# Antibody mutations at a helical surface of FlgN

The antibody Fv studied here covers the N-terminus and first helix of the flagellar biosynthesis protein FlgN, along with neighboring helices and a short stretch of loop. This surface mixes hydrophobic side chains with polar and charged ones. All structures and outcomes below are computed predictions, and none was measured.

Target: MLALNDILNKITEMLQTLSTILQTEQQLLIENSTTNQLNDIINKKNELLIQLKLLDEKRIKLNKQFNIQPPYIENSAIATHWQLITDKTKLLANINRDNGLIIQNRMNITQQTINYLKGLNSPAIYTNNGYQQTDVILSKRAKV

Starting design: VH: QITLKESGPTLVKPTQTLTLTCTFSGFSPTPRPTVDSWIRQPPGKALEWLASIFSSGEKLYNPSLKSRLTVTKDTSKNQVVLTMTNMDPVDTATYYCARSKSGGLSYWGQGTLVTVSS VL: DIQMTQSPSSLSTSVGDRVTITCRASQDIIDYLAWYQQKPGKAPKLLIHDADTLQSGVASRFSGSGSGTDFTFTISSLQPEDVATYFCQQSLSDSLTFGQGTKLEIK

Structure prediction before any mutation:
């Protein structure tokens, strides 16, 4: 439980950083800011999403090693923390989807379908309730 | 930013019960669960973990000492209390409290030397 | 309990030298390893957590590496203020254990 608590604390910190990044991305999209600024924040977002995926894989390895599973009801502090993470992840996924729709609209002026077949990607890296597989365009927009 | 301070007796006789208090001051602005630990260090020897307590009240004990240890938390006073029964001269050590942040014991008290002697 | 074995138990070297200390866990601890510095009469100070992540405010000459059972702590260029005892600690299990320590001295 100590190691699990540590992972959950790290995920929480990264979700807070992701919240800041998504708010900055949204503001830059609203202001119609320069391509360089938008590219910089998208790169930071993608780096953070990779780090969150690595942390979640570590959590899953820990679950297997100790034969534990979400929602971790055997320790009330851990279970409460997991619920907060799940709720935060859902909130941030909605913001990321909204930002992705704005980016897609801007890209539709110049974009055809270049990564349709190859670009189908799943960003469901935080929880079973993270990003949905069918929203692959969001992942491509996050890389622009 | 947070400060931890151990308090309690510095001299205890064999068979007596030791009670140590860790008082937290300052503010950590995290709503996440905290884990606070007691660690001891005999003079010139390695650190030994004694007990931990989650902010929700869940407790962990060193298995070799579990029958002698009790850890409790008083949220209203910002205190964590360790009780160790049946003290012996081999229990002479500096006792630390510490708080975990991501990845380790990030915040430590200054420590209090407890001598167990007739 | 997961036992932590440090090597060497003591080390004497010169200012500017590269220092390497190793820590071995009795079983796979993934990367749940921390390194601490302790000066005489003081509480331990966390230097590195998660095997390789430098604690905020810690000098960049300190580094860590490894995973599984074998871990390495490195000081790239020893400074006079680095004279201390260094400990590893695992936090994978709910029974935390520390290495026995490595005393570092300057020649």
């Amino acid at each position: 439980m100590l190691a699990l608590n540590d992972i959950l604390n790290k995920i929480t910190e990264m979700l807070q950083t992701l919240s800041t990044i998504l708010q900055t991305e949204q503001q830059l999209l609203i202001e119609n800011s320069t391509t360089n600024q938008l590219n910089d924040i998208i790169n930071k977002k993608n780096e953070l999403l990779i780090q969150l995926k690595l942390l979640d894989e570590k959590r899953i390895k820990l679950n297997k090693q100790f034969n534990i599973q979400p929602p971790y009801i055997e320790n009330s502090a851990i279970a409460t923390h997991w619920q907060l993470i799940t709720d935060k992840t859902k909130l941030l996924a909605n913001i990321n989807r909204d930002n992705g729709l704005i980016i897609q609209n801007r890209m539709n002026i110049t974009q055809q379908t270049i990564n349709y077949l190859k670009g189908l990607n799943s960003p469901a890296i935080y929880t079973n309730n993270g990003y949905q597989q069918t929203d692959v365009i969001l992942s491509k927009r996050a890389k622009v | 930013q947070i400060t931890l301070k151990e308090s309690g007796p510095t001299l205890v006789k064999p068979t007596q019960t030791l009670t140590l208090t860790c008082t937290f001051s300052g503010f950590s602005p995290t709503p996440r669960p905290t884990v606070d630990s007691w660690i001891r260090q005999p003079p010139g020897k390695a650190l030994e973990w004694l007990a931990s307590i989650f902010s929700s009240g869940e407790k962990l004990y060193n298995p070799s000492l579990k029958s002698r240890l009790t850890v409790t938390k008083d949220t209203s006073k910002n205190q964590v209390v360790l009780t160790m029964t049946n003290m012996d001269p081999v229990d002479t050590a500096t006792y630390y409290c510490a708080r975990s942040k991501s990845g380790g014991l990030s915040y430590w008290g200054q420590g209090t030397l407890v001598t167990v002697s007739s | 309990d997961i036992q932590m074995t440090q090597s060497p138990s003591s080390l004497s070297t010169s200012v500017g030298d590269r220092v390497t200390i190793t820590c071995r866990a009795s079983q796979d601890i993934i990367d749940y390893l921390a390194w601490y510095q302790q000066k005489p009469g003081k509480a331990p100070k966390l230097l590195i957590h998660d095997a390789d992540t430098l604690q905020s405010g810690v000098a960049s000459r300190f580094s860590g590496s490894g995973s599984g059972t074998d871990f390495t702590f490195t000081i790239s260029s020893l400074q006079p203020e680095d004279v201390a005892t260094y400990f590893c600690q695992q936090s994978l299990s709910d029974s935390l254990t520390f290495g026995q320590g490595t005393k570092l001295e300057i020649k």

H: and L: mark the antibody's heavy and light chains, and residues without a prefix belong to FlgN. Numbering is sequential along each chain. Each mutant is made from, and compared with, the working design, meaning the best design so far.

## H:R32L

Problem: H:Arg32 in CDR-H1 only grazes Asn9 and His81. What does leucine do in its place?

Solution: Predicted binding is improved, and the mutation joins the working design. H:Leu32 rests against Thr12 and Glu13, while the backbone of H:Pro33 gains a hydrogen bond to Asn9. A compact nonpolar side chain probably settles on this helix more readily than a long, flexible one.

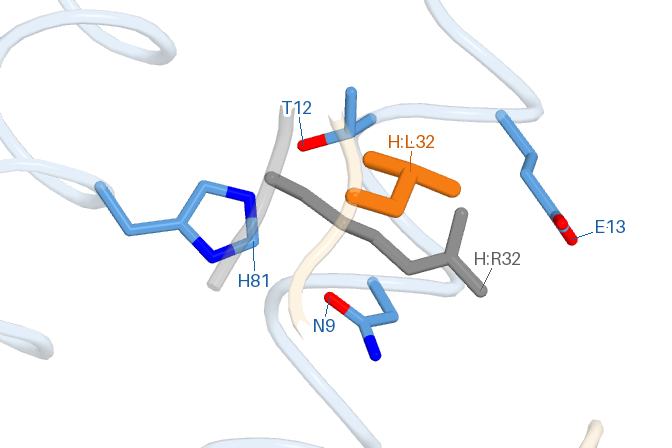
H:R32L beside Asn9, Thr12, Glu13 and His81, with the old side chain gray, the new one orange and target residues blue. Throughout, dashed lines are the polar contacts of just the one model drawn; the text counts only contacts that most of the models share.

## L:L92D

Problem: L:Leu92 in CDR-L3 lies against Phe66. How does aspartate fare there?

Solution: There is a large predicted loss. The mutant cannot be placed reliably on FlgN, so its contacts are unknown. The likely cost is stripping water from a carboxylate to set it beside an aromatic ring.

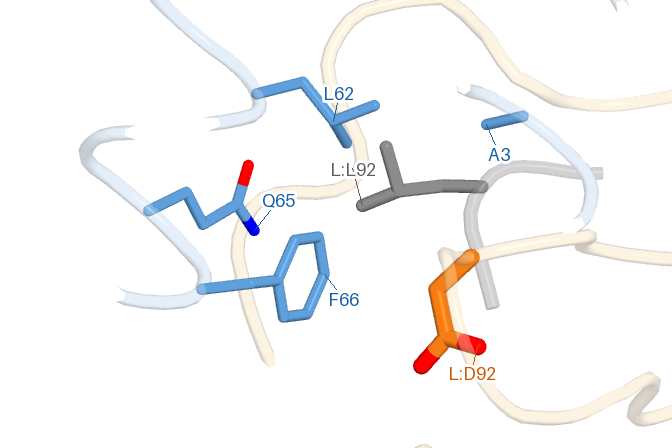
L:L92D with Ala3, Leu62, Gln65 and Phe66.

## L:S93G

Problem: L:Ser93 in CDR-L3 just brushes Leu2. What if it becomes glycine?

Solution: Predicted binding is essentially unchanged, and serine stays. L:Gly93 forms backbone hydrogen bonds with Met1 and Leu2, L:Leu92 does likewise with Ala3, and L:Ile30 reaches Leu62. However, H:Val35 leaves Leu2, and L:Asp94 loses its Met1 packing and Leu2 hydrogen bond. These changes may cancel.

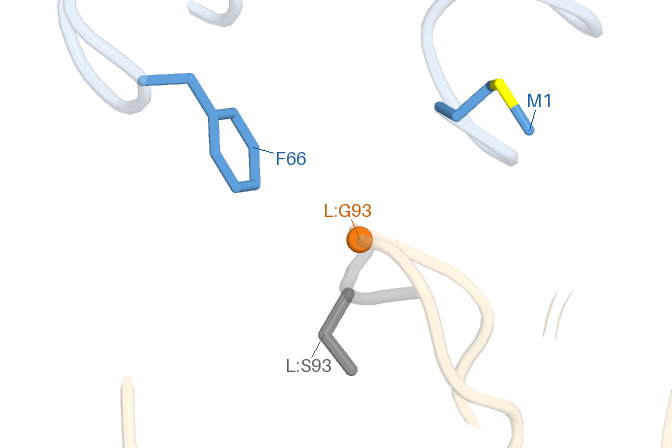
L:S93G with Met1 and Phe66.

## L:D94Q

Problem: L:Asp94 in CDR-L3 touches Met1 and hydrogen-bonds to the backbone of Met1 and Leu2. What follows from a change to glutamine?

Solution: Computed binding goes down sharply, and no dependable bound arrangement emerges. A short, negative side chain probably suits the backbone NH groups and positive charge at the target's N-terminus better than a longer, neutral amide.

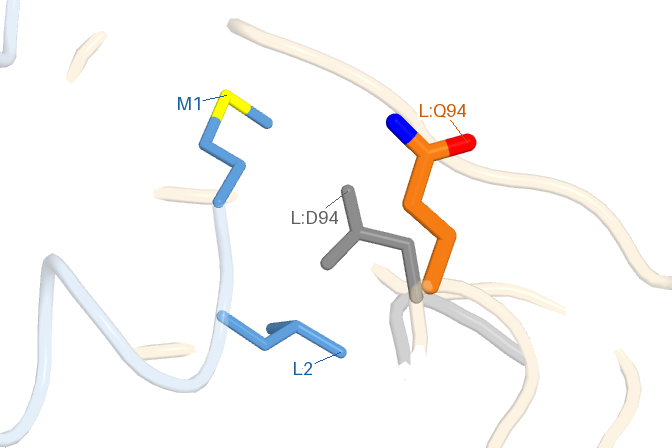
L:D94Q laid onto the working design's pose, with Met1 and Leu2.

## L:L92V

Problem: L:Leu92 contacts Phe66. What is the effect of the smaller valine?

Solution: The mutant scores about level with the working design and is not kept. Valine still meets Phe66, as L:Ser93 now does, and H:Glu58 gains a hydrogen bond to Ser76. A smaller side chain seems acceptable if it remains nonpolar.

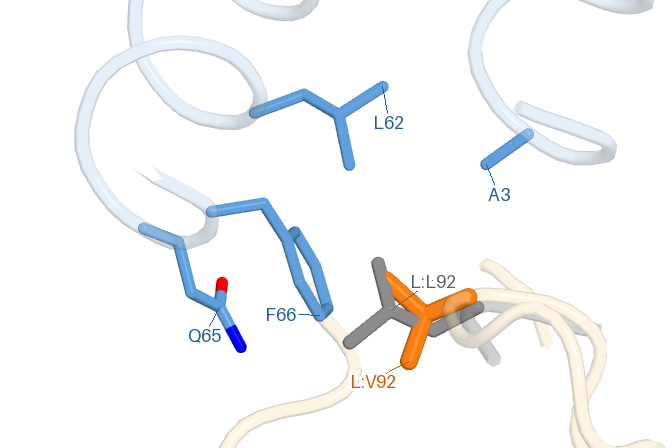
L:L92V with Ala3, Leu62, Gln65 and Phe66.

## H:G103R

Problem: H:Gly103 in CDR-H3 hydrogen-bonds to Asp6 through its backbone. What does arginine bring?

Solution: Predicted binding is reduced. Arginine only skims Asp6 and Glu13, and the hydrogen bond disappears, although H:Lys101 and H:Ser102 pick up contacts with Asn9. The added bulk may push the loop away from Asp6.

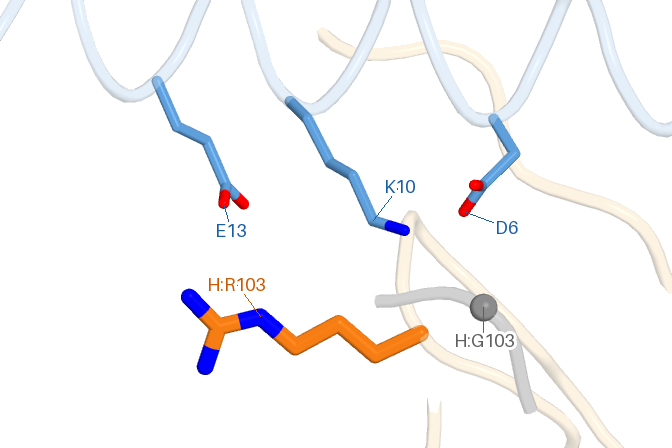
H:G103R with Asp6, Lys10 and Glu13.

## H:S102Y

Problem: H:Ser102 in CDR-H3 has marginal contact with Asp6, Lys10 and Glu13. How does tyrosine compare?

Solution: Computed binding holds about steady, so serine remains. Tyrosine lies against Lys10 and Glu13 and hydrogen-bonds to the latter, while L:Tyr32 gains a hydrogen bond to the Ala3 backbone. These contacts may only repay the cost of displacing water from charged residues.

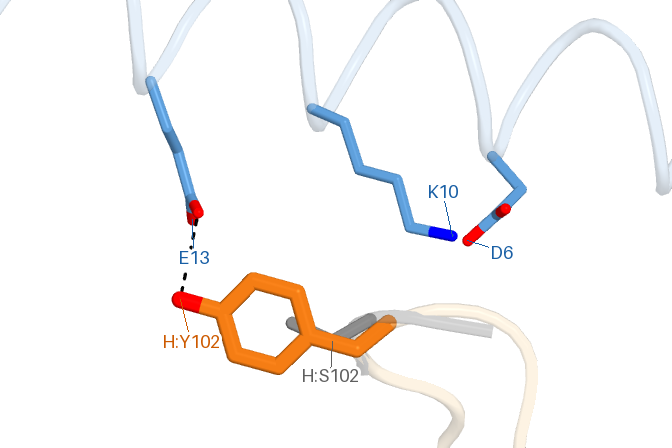
H:S102Y with Asp6, Lys10 and Glu13.

## L:S93Q

Problem: L:Ser93 scarcely reaches Leu2. What happens with the longer glutamine?

Solution: The mutation is computed to be roughly neutral and is left out. Glutamine finds no lasting partner, though H:Glu58 gains a hydrogen bond to Ser76 and L:Asp94 packs against Leu2. As with glycine, the side chain here appears to matter little.

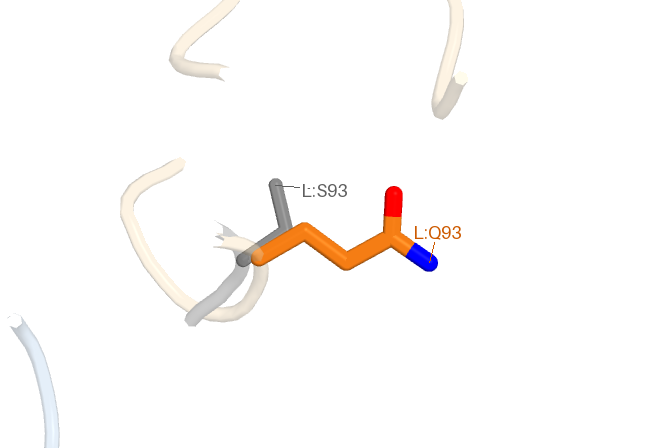
Close-up of L:S93Q.

## L:L92F

Problem: L:Leu92 sits against Phe66. What comes of substituting phenylalanine?

Solution: The result is a predicted gain, and L:Phe92 is carried forward. Its ring spans Leu62, Gln65 and Phe66. Nearby, L:Ile30 reaches Leu62, and L:Tyr32 trades its Ile7 contact for a hydrogen bond to the Ala3 backbone. The ring probably covers this largely hydrophobic patch more fully than leucine or valine.

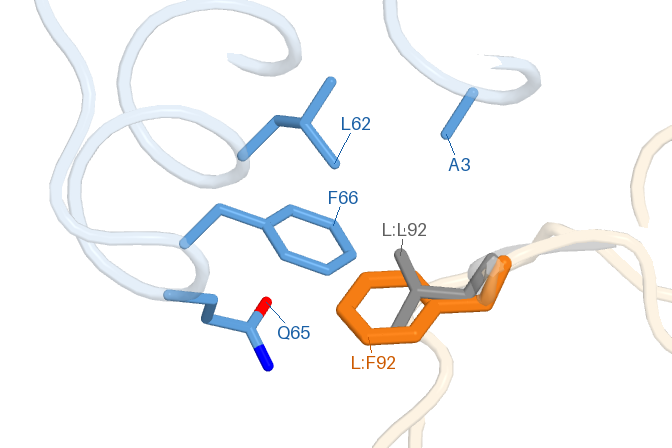
L:L92F with Ala3, Leu62, Gln65 and Phe66.

## L:L96F

Problem: L:Leu96 in CDR-L3 touches Leu2. How does phenylalanine fare at this position?

Solution: This mutant scores below the working design. Phenylalanine also touches Leu2, so the contacts do not explain the difference. The space may simply suit leucine's shape better.

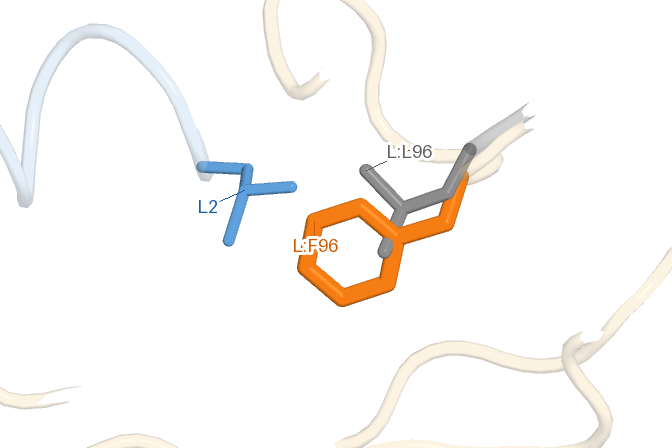
L:L96F with Leu2.

## H:F54T

Problem: H:Phe54 in CDR-H2 covers Met1, Leu2 and Asn5. What does threonine change?

Solution: Computed binding goes down. Threonine hardly reaches Leu2 and Asn5. Packing is also lost between H:Pro33 and His81, H:Glu58 and Met1, and L:Phe92 and Leu62, although L:Tyr32 regains Ile7. Threonine is probably too small and polar to cover the start of the helix.

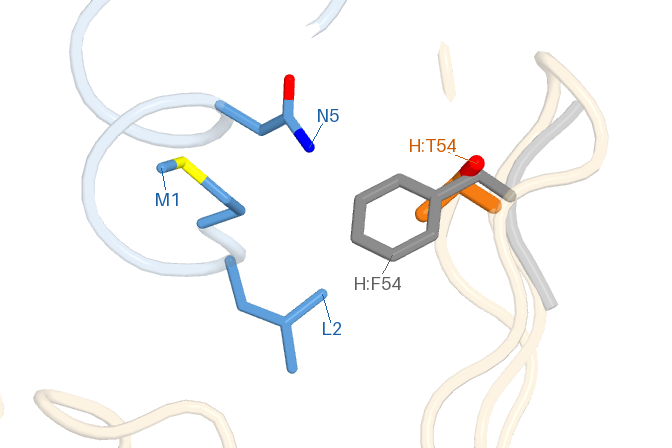
H:F54T with Met1, Leu2 and Asn5.

## L:I30Q

Problem: L:Ile30 in CDR-L1 rests on Lys61, Leu62 and Gln65. What if glutamine replaces it?

Solution: The mutation is computed to be unfavorable. Glutamine keeps the Lys61 contact and hydrogen-bonds to Gln65, but gives up Leu62, and L:Tyr32 loses its bond to Ala3. The new polar contact apparently does not make up for the lost nonpolar packing.

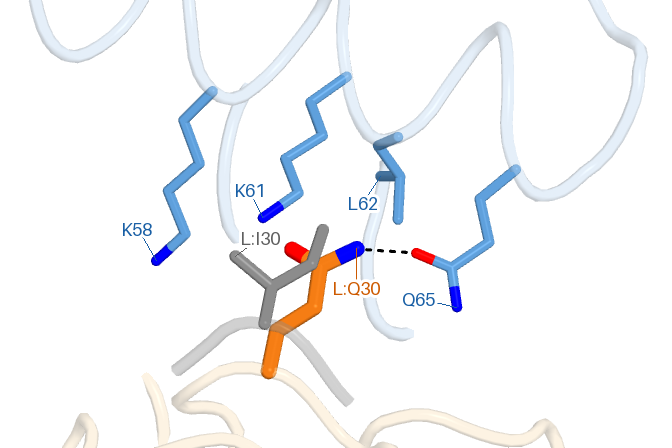
L:I30Q with Lys58, Lys61, Leu62 and Gln65.

## L:D31I

Problem: L:Asp31 in CDR-L1 lies against Lys58 and forms a salt bridge with it. How does isoleucine compare?

Solution: Predicted binding is greatly reduced, and the complex is too uncertain for contacts to be read. Isoleucine cannot pair with the lysine's charge, which suggests that the salt bridge is an important anchor.

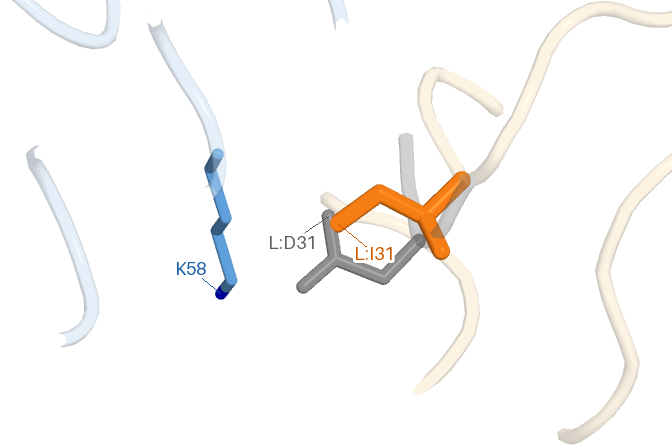
L:D31I with Lys58.

## H:L60D

Problem: H:Leu60 in CDR-H2 meets Leu2. What is the effect of aspartate?

Solution: The outcome is a predicted loss. Aspartate makes no consistent contact with FlgN. It likely prefers water, leaving a gap in the hydrophobic cluster around Leu2.

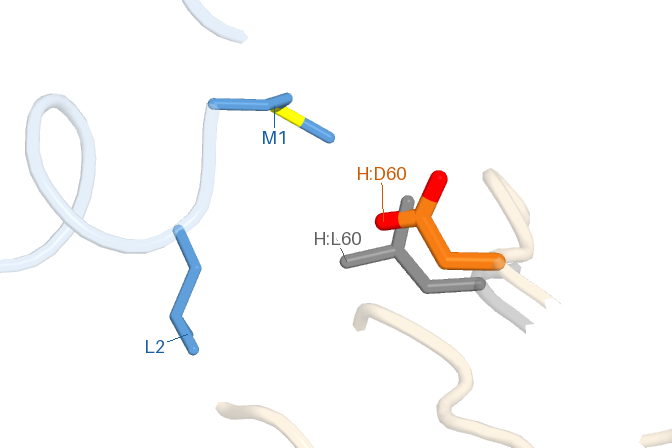
H:L60D with Met1 and Leu2.

## L:Y32F

Problem: L:Tyr32 in CDR-L1 contacts Ala3 and Lys58 and hydrogen-bonds to the Ala3 backbone. What happens with phenylalanine, which lacks the hydroxyl?

Solution: Computed binding goes up, and the working design takes on the mutation. The hydrogen bond is gone, but the ring now meets Ile7 and Leu62 as well as Ala3 and Lys58. With no hydroxyl to accommodate, it probably fits more snugly between the helices.

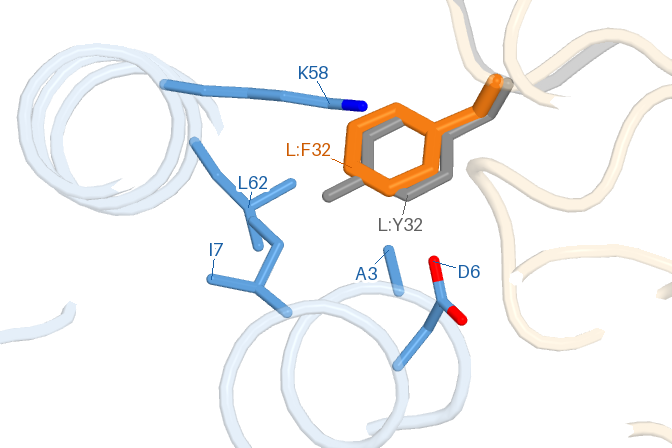
L:Y32F with Ala3, Asp6, Ile7, Lys58 and Leu62.

## H:F54L

Problem: H:Phe54 lies over Met1, Leu2 and Asn5. What does leucine do here?

Solution: Predicted binding is about unchanged, and phenylalanine stays. Leucine reaches the same residues. Elsewhere, H:Leu32 loses Thr12, and H:Pro33 touches Asn9 instead of hydrogen-bonding to it. Taken with threonine, this suggests that hydrophobic bulk matters more here than aromaticity.

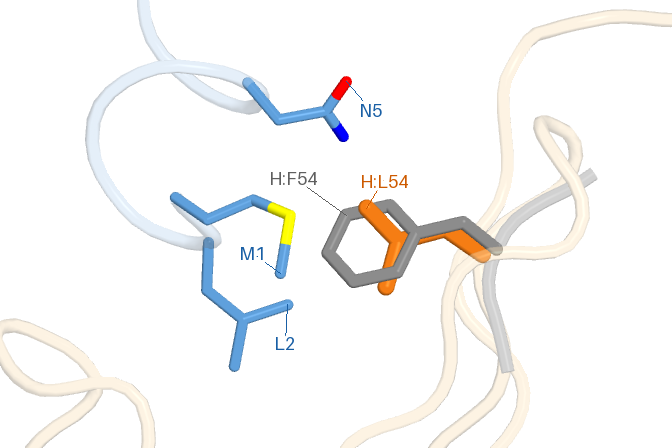
H:F54L with Met1, Leu2 and Asn5.

## The resulting design

The best design of the series combines H:R32L/L:Y32F/L:L92F. It scores far above the starting design, and its interface is predicted with moderate confidence.

Final design: VH: QITLKESGPTLVKPTQTLTLTCTFSGFSPTPLPTVDSWIRQPPGKALEWLASIFSSGEKLYNPSLKSRLTVTKDTSKNQVVLTMTNMDPVDTATYYCARSKSGGLSYWGQGTLVTVSS VL: DIQMTQSPSSLSTSVGDRVTITCRASQDIIDFLAWYQQKPGKAPKLLIHDADTLQSGVASRFSGSGSGTDFTFTISSLQPEDVATYFCQQSFSDSLTFGQGTKLEIK

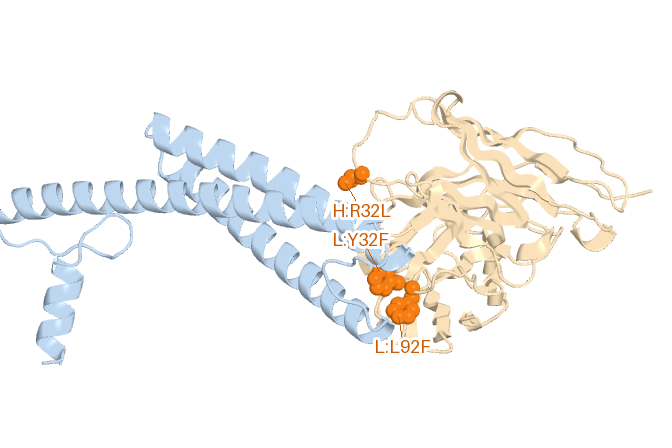
The whole final complex, with FlgN pale blue, the antibody pale orange and the side chains that differ from the start as orange spheres.

## What FlgN wants from a binder

The predictions favor nonpolar coverage of the helices. Phenylalanines at L:32 and L:92, together with L:Ile30, cover the surface formed by Ala3, Ile7, Leu62 and Phe66, while leucine at H:32 lies along Thr12 and Glu13. Around Leu2, they favor leucines at H:60 and L:96, and phenylalanine or leucine at H:54.

They also favor keeping specific polar anchors: L:Asp31 against Lys58, L:Asp94 at the N-terminal backbone, and the backbone of H:Gly103 beside Asp6. Positions L:93 and H:102 tolerate the substitutions tried, and extra contacts alone do not ensure a predicted gain.

The changes to avoid, according to the predictions, are replacing those anchors, putting aspartate at L:92 or H:60, trading hydrophobic side chains for polar ones at L:30 or H:54, and enlarging L:96 to phenylalanine.